The binder, a nanobody, covers a patch of bacterial ThiS, a small sulfur carrier in thiamine biosynthesis. The patch runs from a strand across the end of a neighboring helix and onto further strands, mixing hydrophobic side chains with charged ones.

Target: MDFRFSRPYKTQVISIRLNGEWQKISETTHLAQLISELRVDIQKVAVAKNLEVVLRSELGNTRMQDGDEIEIFHAVGGG

Starting nanobody: EVQLVESGGGTVQPGGSLRLSCEVSGTLDNILSAGWDRQAPGKQRELVATINVLGMTSYADSVKGRFAISRDKDKNTVYLEMNNLKPEDTAVYYCDVRYFNDEYPRTQTSWGQGTQVTVSS

This is the structural model for those sequences.
Amino acid sequence: MDFRFSRPYKTQVISIRLNGEWQKISETTHLAQLISELRVDIQKVAVAKNLEVVLRSELGNTRMQDGDEIEIFHAVGGG
Amino acid sequence: EVQLVESGGGTVQPGGSLRLSCEVSGTLDNILSAGWDRQAPGKQRELVATINVLGMTSYADSVKGRFAISRDKDKNTVYLEMNNLKPEDTAVYYCDVRYFNDEYPRTQTSWGQGTQVTVSS
């Protein structure tokens, strides 16, 4: 880990594991914004953070931390 | 800064095929998604196809089954394979990418200049 990220001006860059692949994002990015940047219809997917499903209503208020595992998958019928 | 260069446009007969390329230069380890739009004369710009870092794709109904979007991560290039082209596919095609820049930790969008596709007899 490069400790330069601990400087006072902090780049605020974190790494998350998104569907098994590491991606860099801003620590201020909420899950809804991530889904928007992935160009996925938010109504057609489910999102889990660290193996816990995040309610669709909470996606806009759910931030991520360095090392978080994020899974995005198609929502199955009945939901 | 990321720059995009589209190529592969041209004139073909109906039923023909073209492959568009969008070469992305700069720091590209963090492309979140890419897409192709098109704009025909006198019409609004419309989405044609998208692909994201997860491999999820989407297509406009008018091109499903005929167009295929893909990317080559090693070459930082996004492709649009266009088959069975029709006159209504005539348009300027634009690519775009949404990416993360390590220097400024926010998602950014870059657009290409466009490449002309003309389908006529």

In the starting design, CDR1 and CDR3 lie over the target's Q23 to S26 strand and the helix end at E37 and L38. CDR2 reaches toward target L18, N19 and I72, and all three loops meet target R39. Numbering is sequential along each chain, with no antibody scheme applied. All structures and binding changes here come from computation, and none has been measured at the bench. Mutations are always in the binder, and each mutant is compared with the reference, the best design up to that point.

## Mutant 1: L32A + F100Y

This pair is computed to be unfavorable, and the starting design remains the reference. In CDR1, L32 only grazes target Q23, E37 and L38, while A32 rests against E37. In CDR3, F100 lies over target V13, K24, I25 and S26, and Y100 keeps all but S26. Binder D102 also loses its salt bridge to target K24. Either the smaller side chain or the added hydroxyl could be responsible.

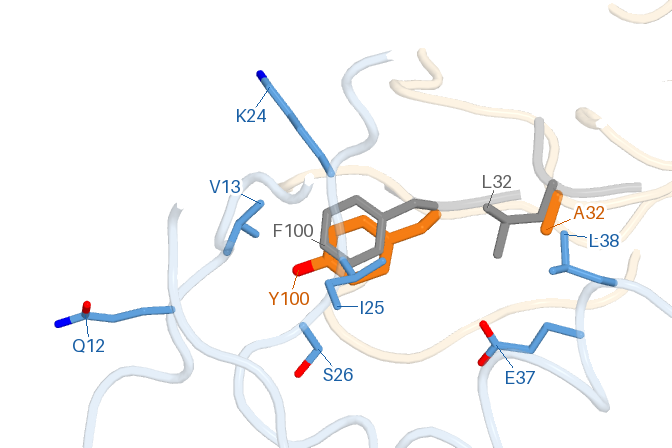
L32A + F100Y near target V13, K24, I25, S26, E37 and L38, with old side chains gray, new ones orange and target residues blue. Each close-up shows one of several predicted models, with close polar atoms joined by dashes; some don't hold up in repeat predictions, and the text doesn't count them.

## Mutant 2: R98H

With R98H, predicted binding is improved. R98, in CDR3, forms a salt bridge with target E37 and a hydrogen bond to the S36 backbone, but it also brings its positive charge close to target R39. H98 hydrogen-bonds to E37 and still touches R39. Histidine is shorter and mostly neutral, so relief of that repulsion plausibly outweighs the lost salt bridge. R98H enters the reference.

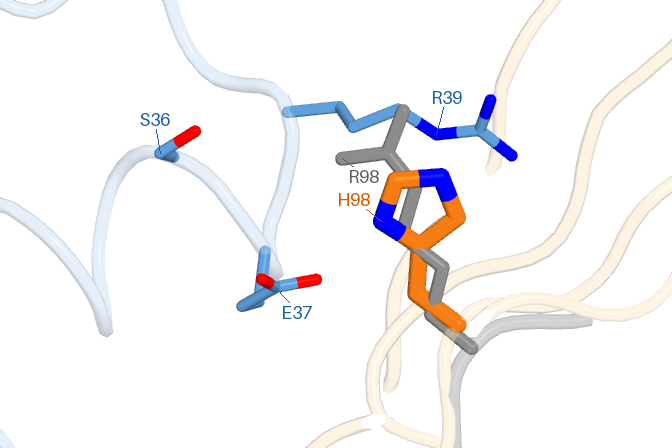
R98H beside target S36, E37 and R39.

## Mutant 3: N52Y + D102E

Predicted binding is sharply reduced by N52Y + D102E, and both are dropped. In the reference, N52 of CDR2 sits against target L38 and hydrogen-bonds to its backbone, while D102 of CDR3 pairs with target K24. The mutant cannot be placed reliably on the target, so there are no new contacts to interpret. A bulky ring replacing a small backbone-binding amide is the likelier culprit, though this pair does not isolate it.

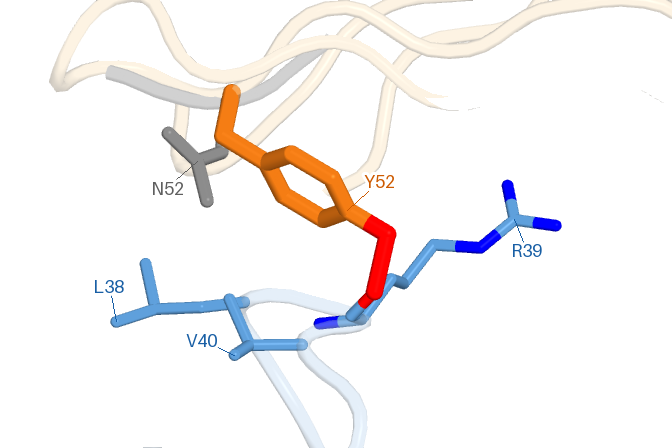
N52Y with target L38, R39 and V40.

## Mutant 4: L32F

L32F is computed to be favorable. L32 in the reference touches target Q23, E37 and L38. F32 gives up Q23, keeps the other contacts and reaches target I25 and L34, suggesting that the larger ring fills a hydrophobic hollow between strand and helix. Nearby in CDR1, D29 gains a salt bridge to target K24, and N30 a hydrogen bond to target Q23. The reference now carries L32F + R98H.

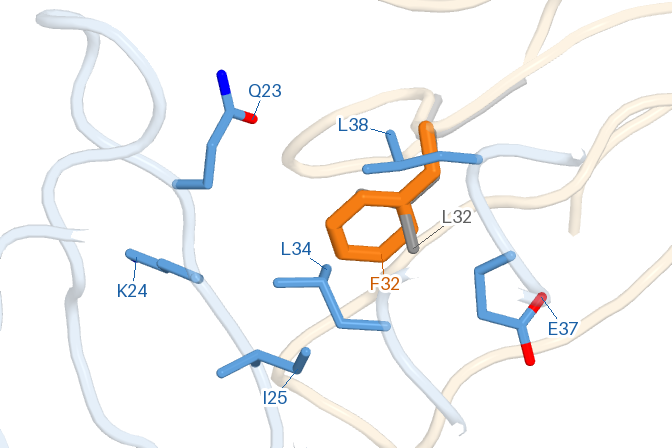
L32F among target Q23, K24, I25, L34, E37 and L38.

## Mutant 5: D29E

D29E leaves predicted binding reduced and is not kept. Both the aspartate and the glutamate lie against target K24 and form a salt bridge with it. Elsewhere, binder D102 loses touch with target V13. The longer acid gains nothing visible, but the contacts do not clearly explain the decline.

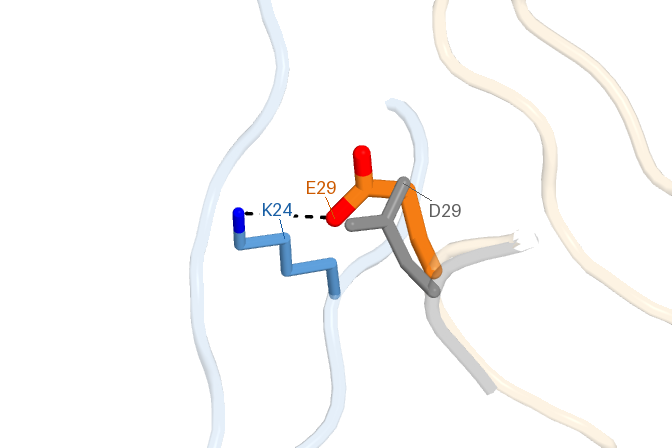
D29E next to target K24.

## Mutant 6: H98W + F100R

Together these mutations are computed to be strongly unfavorable, so the reference stands. W98 touches target E37 and R39 but lacks the hydrogen bond that H98 makes to E37. R100 hydrogen-bonds to target Q23 and the K24 backbone, while abandoning the contacts of F100 with V13, I25 and S26. Binder D29 also loses its salt bridge. Replacing a hydrophobic ring with a positive charge beside target K24 looks costly, but the share of each mutation is unknown.

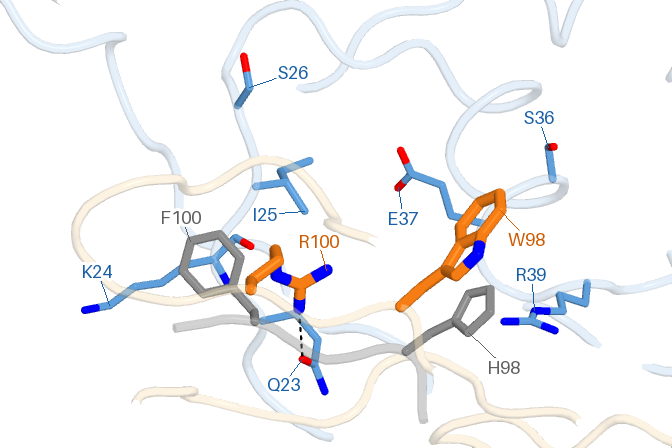
H98W + F100R with target Q23 to S26, S36, E37 and R39.

## Mutant 7: F100V

F100V causes a large reduction in predicted binding and is set aside. Of the surface that F100 spans, target V13, K24, I25 and S26, valine reaches only I25. Binder F32 also slips off target L38. Hydrophobicity alone therefore seems insufficient at position 100, where the reach and flat face of the ring probably matter.

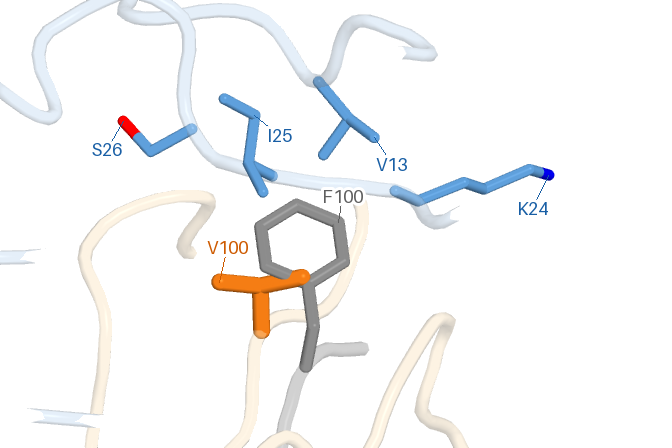
F100V over target V13, K24, I25 and S26.

## Mutant 8: N30A

For N30A, predicted binding is greatly reduced, and N30 stays. The asparagine hydrogen-bonds to target Q23 and to the backbone of K24, whereas alanine merely touches K24. Binder I31 picks up a backbone hydrogen bond to Q23, but D29 lets go of K24 and F32 of L38. The amide appears to fasten CDR1 to the target strand, which may help seat the neighboring phenylalanine.

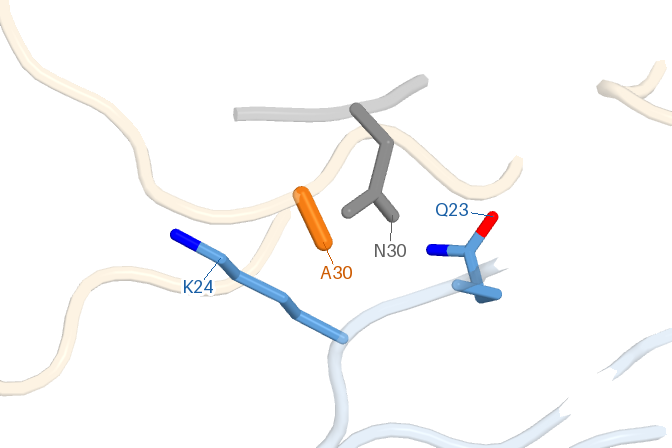
N30A alongside target Q23 and K24.

## Mutant 9: F32V

F32V is computed to be highly unfavorable and is discarded. Valine keeps contact with target E37 and L38 but falls short of I25 and L34, the residues gained on going from leucine to phenylalanine. Binder N30 loses its hydrogen bond to the target K24 backbone, and F100 its contact with target V13. A short, branched side chain probably leaves the hollow underfilled and unsettles its neighbors.

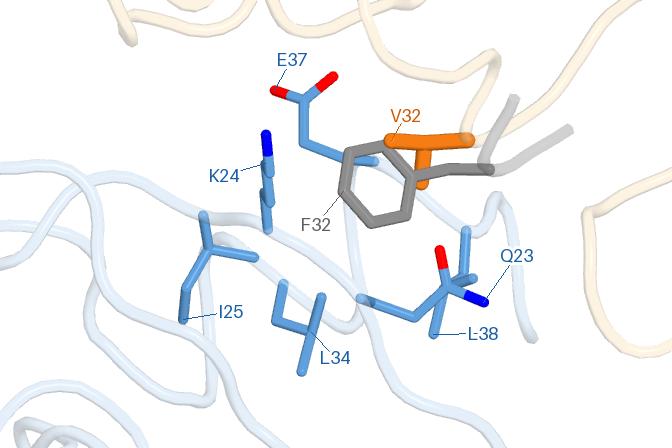
F32V facing target Q23, K24, I25, L34, E37 and L38.

## Mutant 10: P105A

With P105A, predicted binding is essentially unchanged, and the reference is retained. P105, in CDR3, rests on target V13, while alanine only brushes T11, V13 and S26. The proline contact seems to contribute little. The salt bridge from binder D29 to target K24 and the hydrogen bond from N30 to Q23 also disappear without an evident net cost.

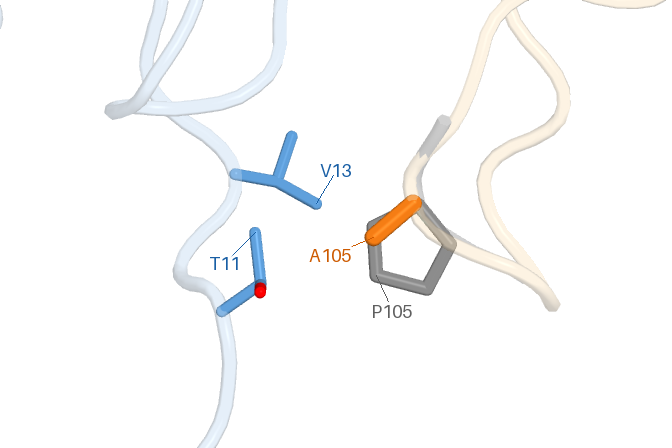
P105A near target T11 and V13.

## Mutant 11: F100Y

On its own, F100Y is computed to be very unfavorable, so F100 remains. Tyrosine keeps target V13 and K24 but loses I25 and S26, and binder D102 moves off V13. Since the only chemical difference is a hydroxyl, the site may lack the room or a polar partner for it, displacing the ring. This mutation may also have contributed to the result of mutant 1, although the background differs.

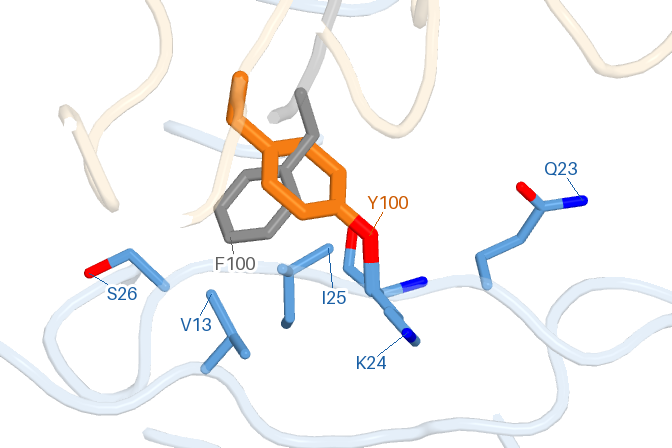
F100Y against target V13 and Q23 to S26.

## Mutant 12: D102E + P105A

This combination is computed to be about neutral and is not adopted. E102 preserves the salt bridge to target K24 and lies against that residue, where D102 touches V13. A105 contacts target T11 in place of V13. As P105A alone is also neutral, either acid seems acceptable at position 102, which points to N52Y as the main problem in mutant 3.

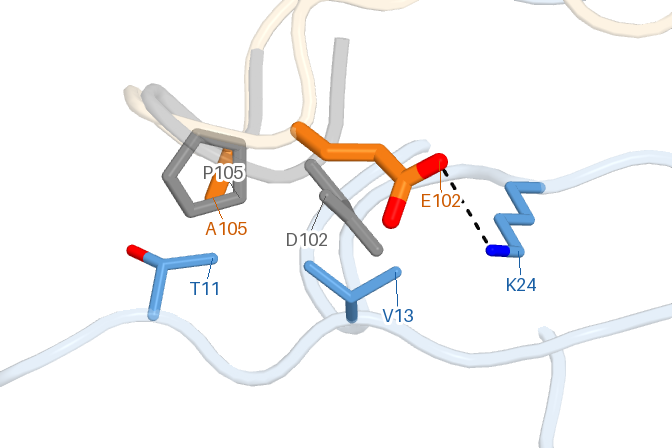
D102E + P105A with target T11, V13 and K24.

## Mutant 13: A34F + T107S

Predicted binding is improved by A34F + T107S. In CDR3, T107 simply touches target E37, whereas S107 hydrogen-bonds to it. Binder position 34, in CDR1, makes the same backbone hydrogen bond to target R39 with either side chain, and the new ring shows no target contact. Binder N30 now bonds to target Q23 through backbone, F32 adds Q23, and D29 loses its salt bridge. The serine hydrogen bond is an attractive explanation, but F34 could act indirectly on loop shape, and neither is tested alone. Both mutations join the reference.

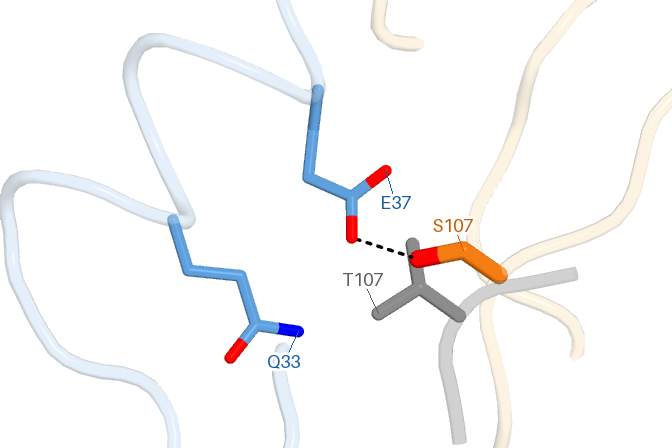
T107S beside target Q33 and E37.

## Mutant 14: T50V

T50V makes no appreciable difference to predicted binding, and T50 is kept. Threonine and valine are similar in shape, and both lie against target R39 from CDR2, so the hydroxyl appears dispensable. The backbone hydrogen bond to R39 passes from binder F34 to S33, which also gains contacts with target E37 and L38.

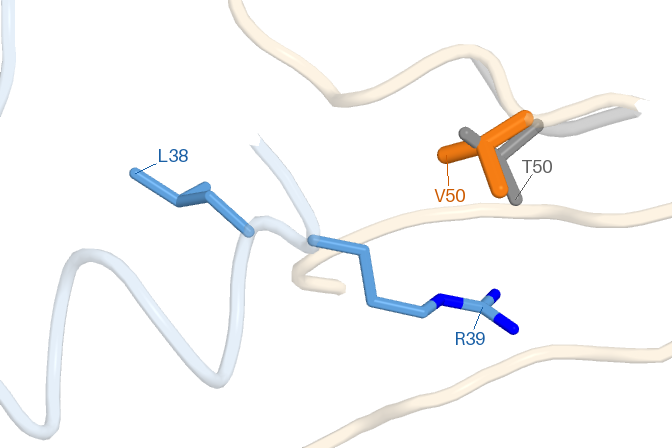
T50V next to target L38 and R39.

## Mutant 15: N52I

N52I reduces predicted binding severely and is rejected. As with mutant 3, no dependable arrangement of the complex emerges. Isoleucine is close to asparagine in size, but its side chain cannot hydrogen-bond to the target L38 backbone. Both replacements tried here remove the amide, which suggests that this bond anchors CDR2, although the branched shape of isoleucine may also fit poorly.

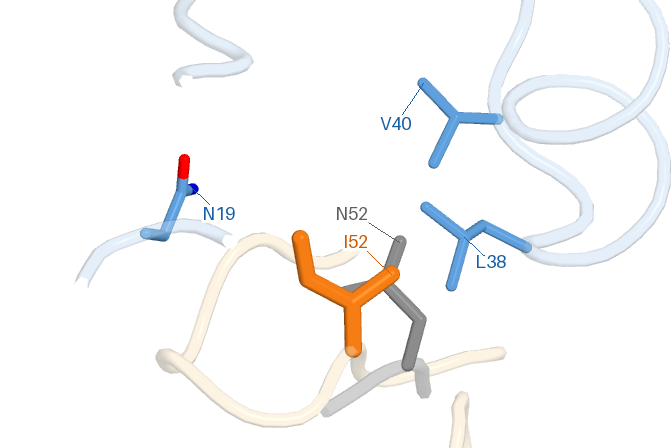
N52I with target N19, L38 and V40.

## Mutant 16: F32V

In the background carrying A34F + T107S, F32V is again computed to be strongly unfavorable, and the reference holds. Valine retains target Q23 and E37 but loses I25, L34 and L38. Binder N30 releases its hydrogen bonds to target Q23 and K24, and new backbone bonds from D29 to those residues evidently do not compensate. Seeing this in two backgrounds strengthens the case for a large hydrophobic side chain at position 32.

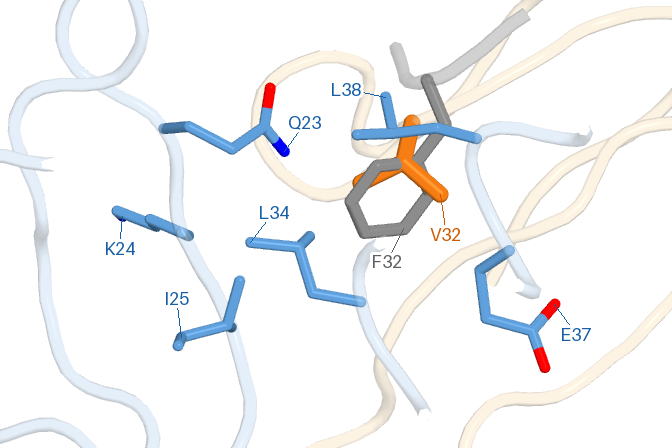
F32V amid target Q23, K24, I25, L34, E37 and L38.

## The resulting design

The best design overall is mutant 13, which carries L32F + A34F + R98H + T107S. Its predicted binding is much improved over the start, and its interface is modelled with confidence.

Final nanobody: EVQLVESGGGTVQPGGSLRLSCEVSGTLDNIFSFGWDRQAPGKQRELVATINVLGMTSYADSVKGRFAISRDKDKNTVYLEMNNLKPEDTAVYYCDVHYFNDEYPRSQTSWGQGTQVTVSS

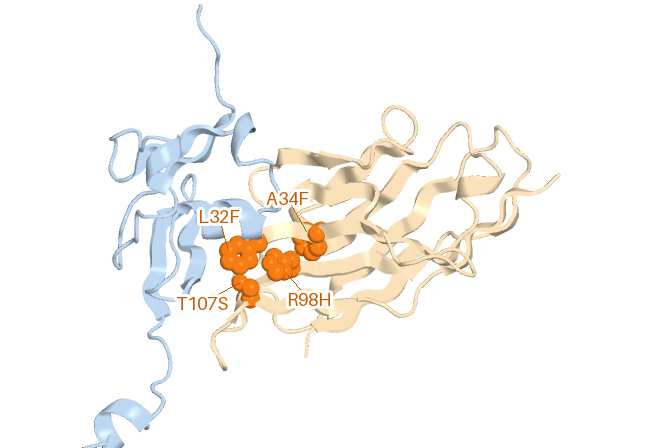
The whole final complex, with the target pale blue, the binder pale orange and side chains that differ from the start as orange spheres.

## What ThiS wants from a binder

The predictions favor phenylalanine at binder positions 32 and 100. F32 fills the space bounded by target I25, L34 and L38, and F100 covers target V13 and K24 to S26. They also favor asparagine at 30 and 52, bonding to the backbones of target K24 and L38 respectively.

Around target E37 and R39, the preferred arrangement has compact hydrogen-bonding partners for E37: H98, and S107, whose benefit is seen only together with F34. The D96 salt bridge to target R39 and the hydrophobic contacts of L54 and M56 around target I72 persist, but their importance is untested. Positions 50 and 105 tolerate the modest changes tried, position 102 appears to accept either acid opposite target K24, and the D29 salt bridge seems optional.

The computed results argue against shrinking either phenylalanine, adding a hydroxyl at 100, removing either asparagine amide, lengthening D29, or placing an arginine at 98 beside target R39.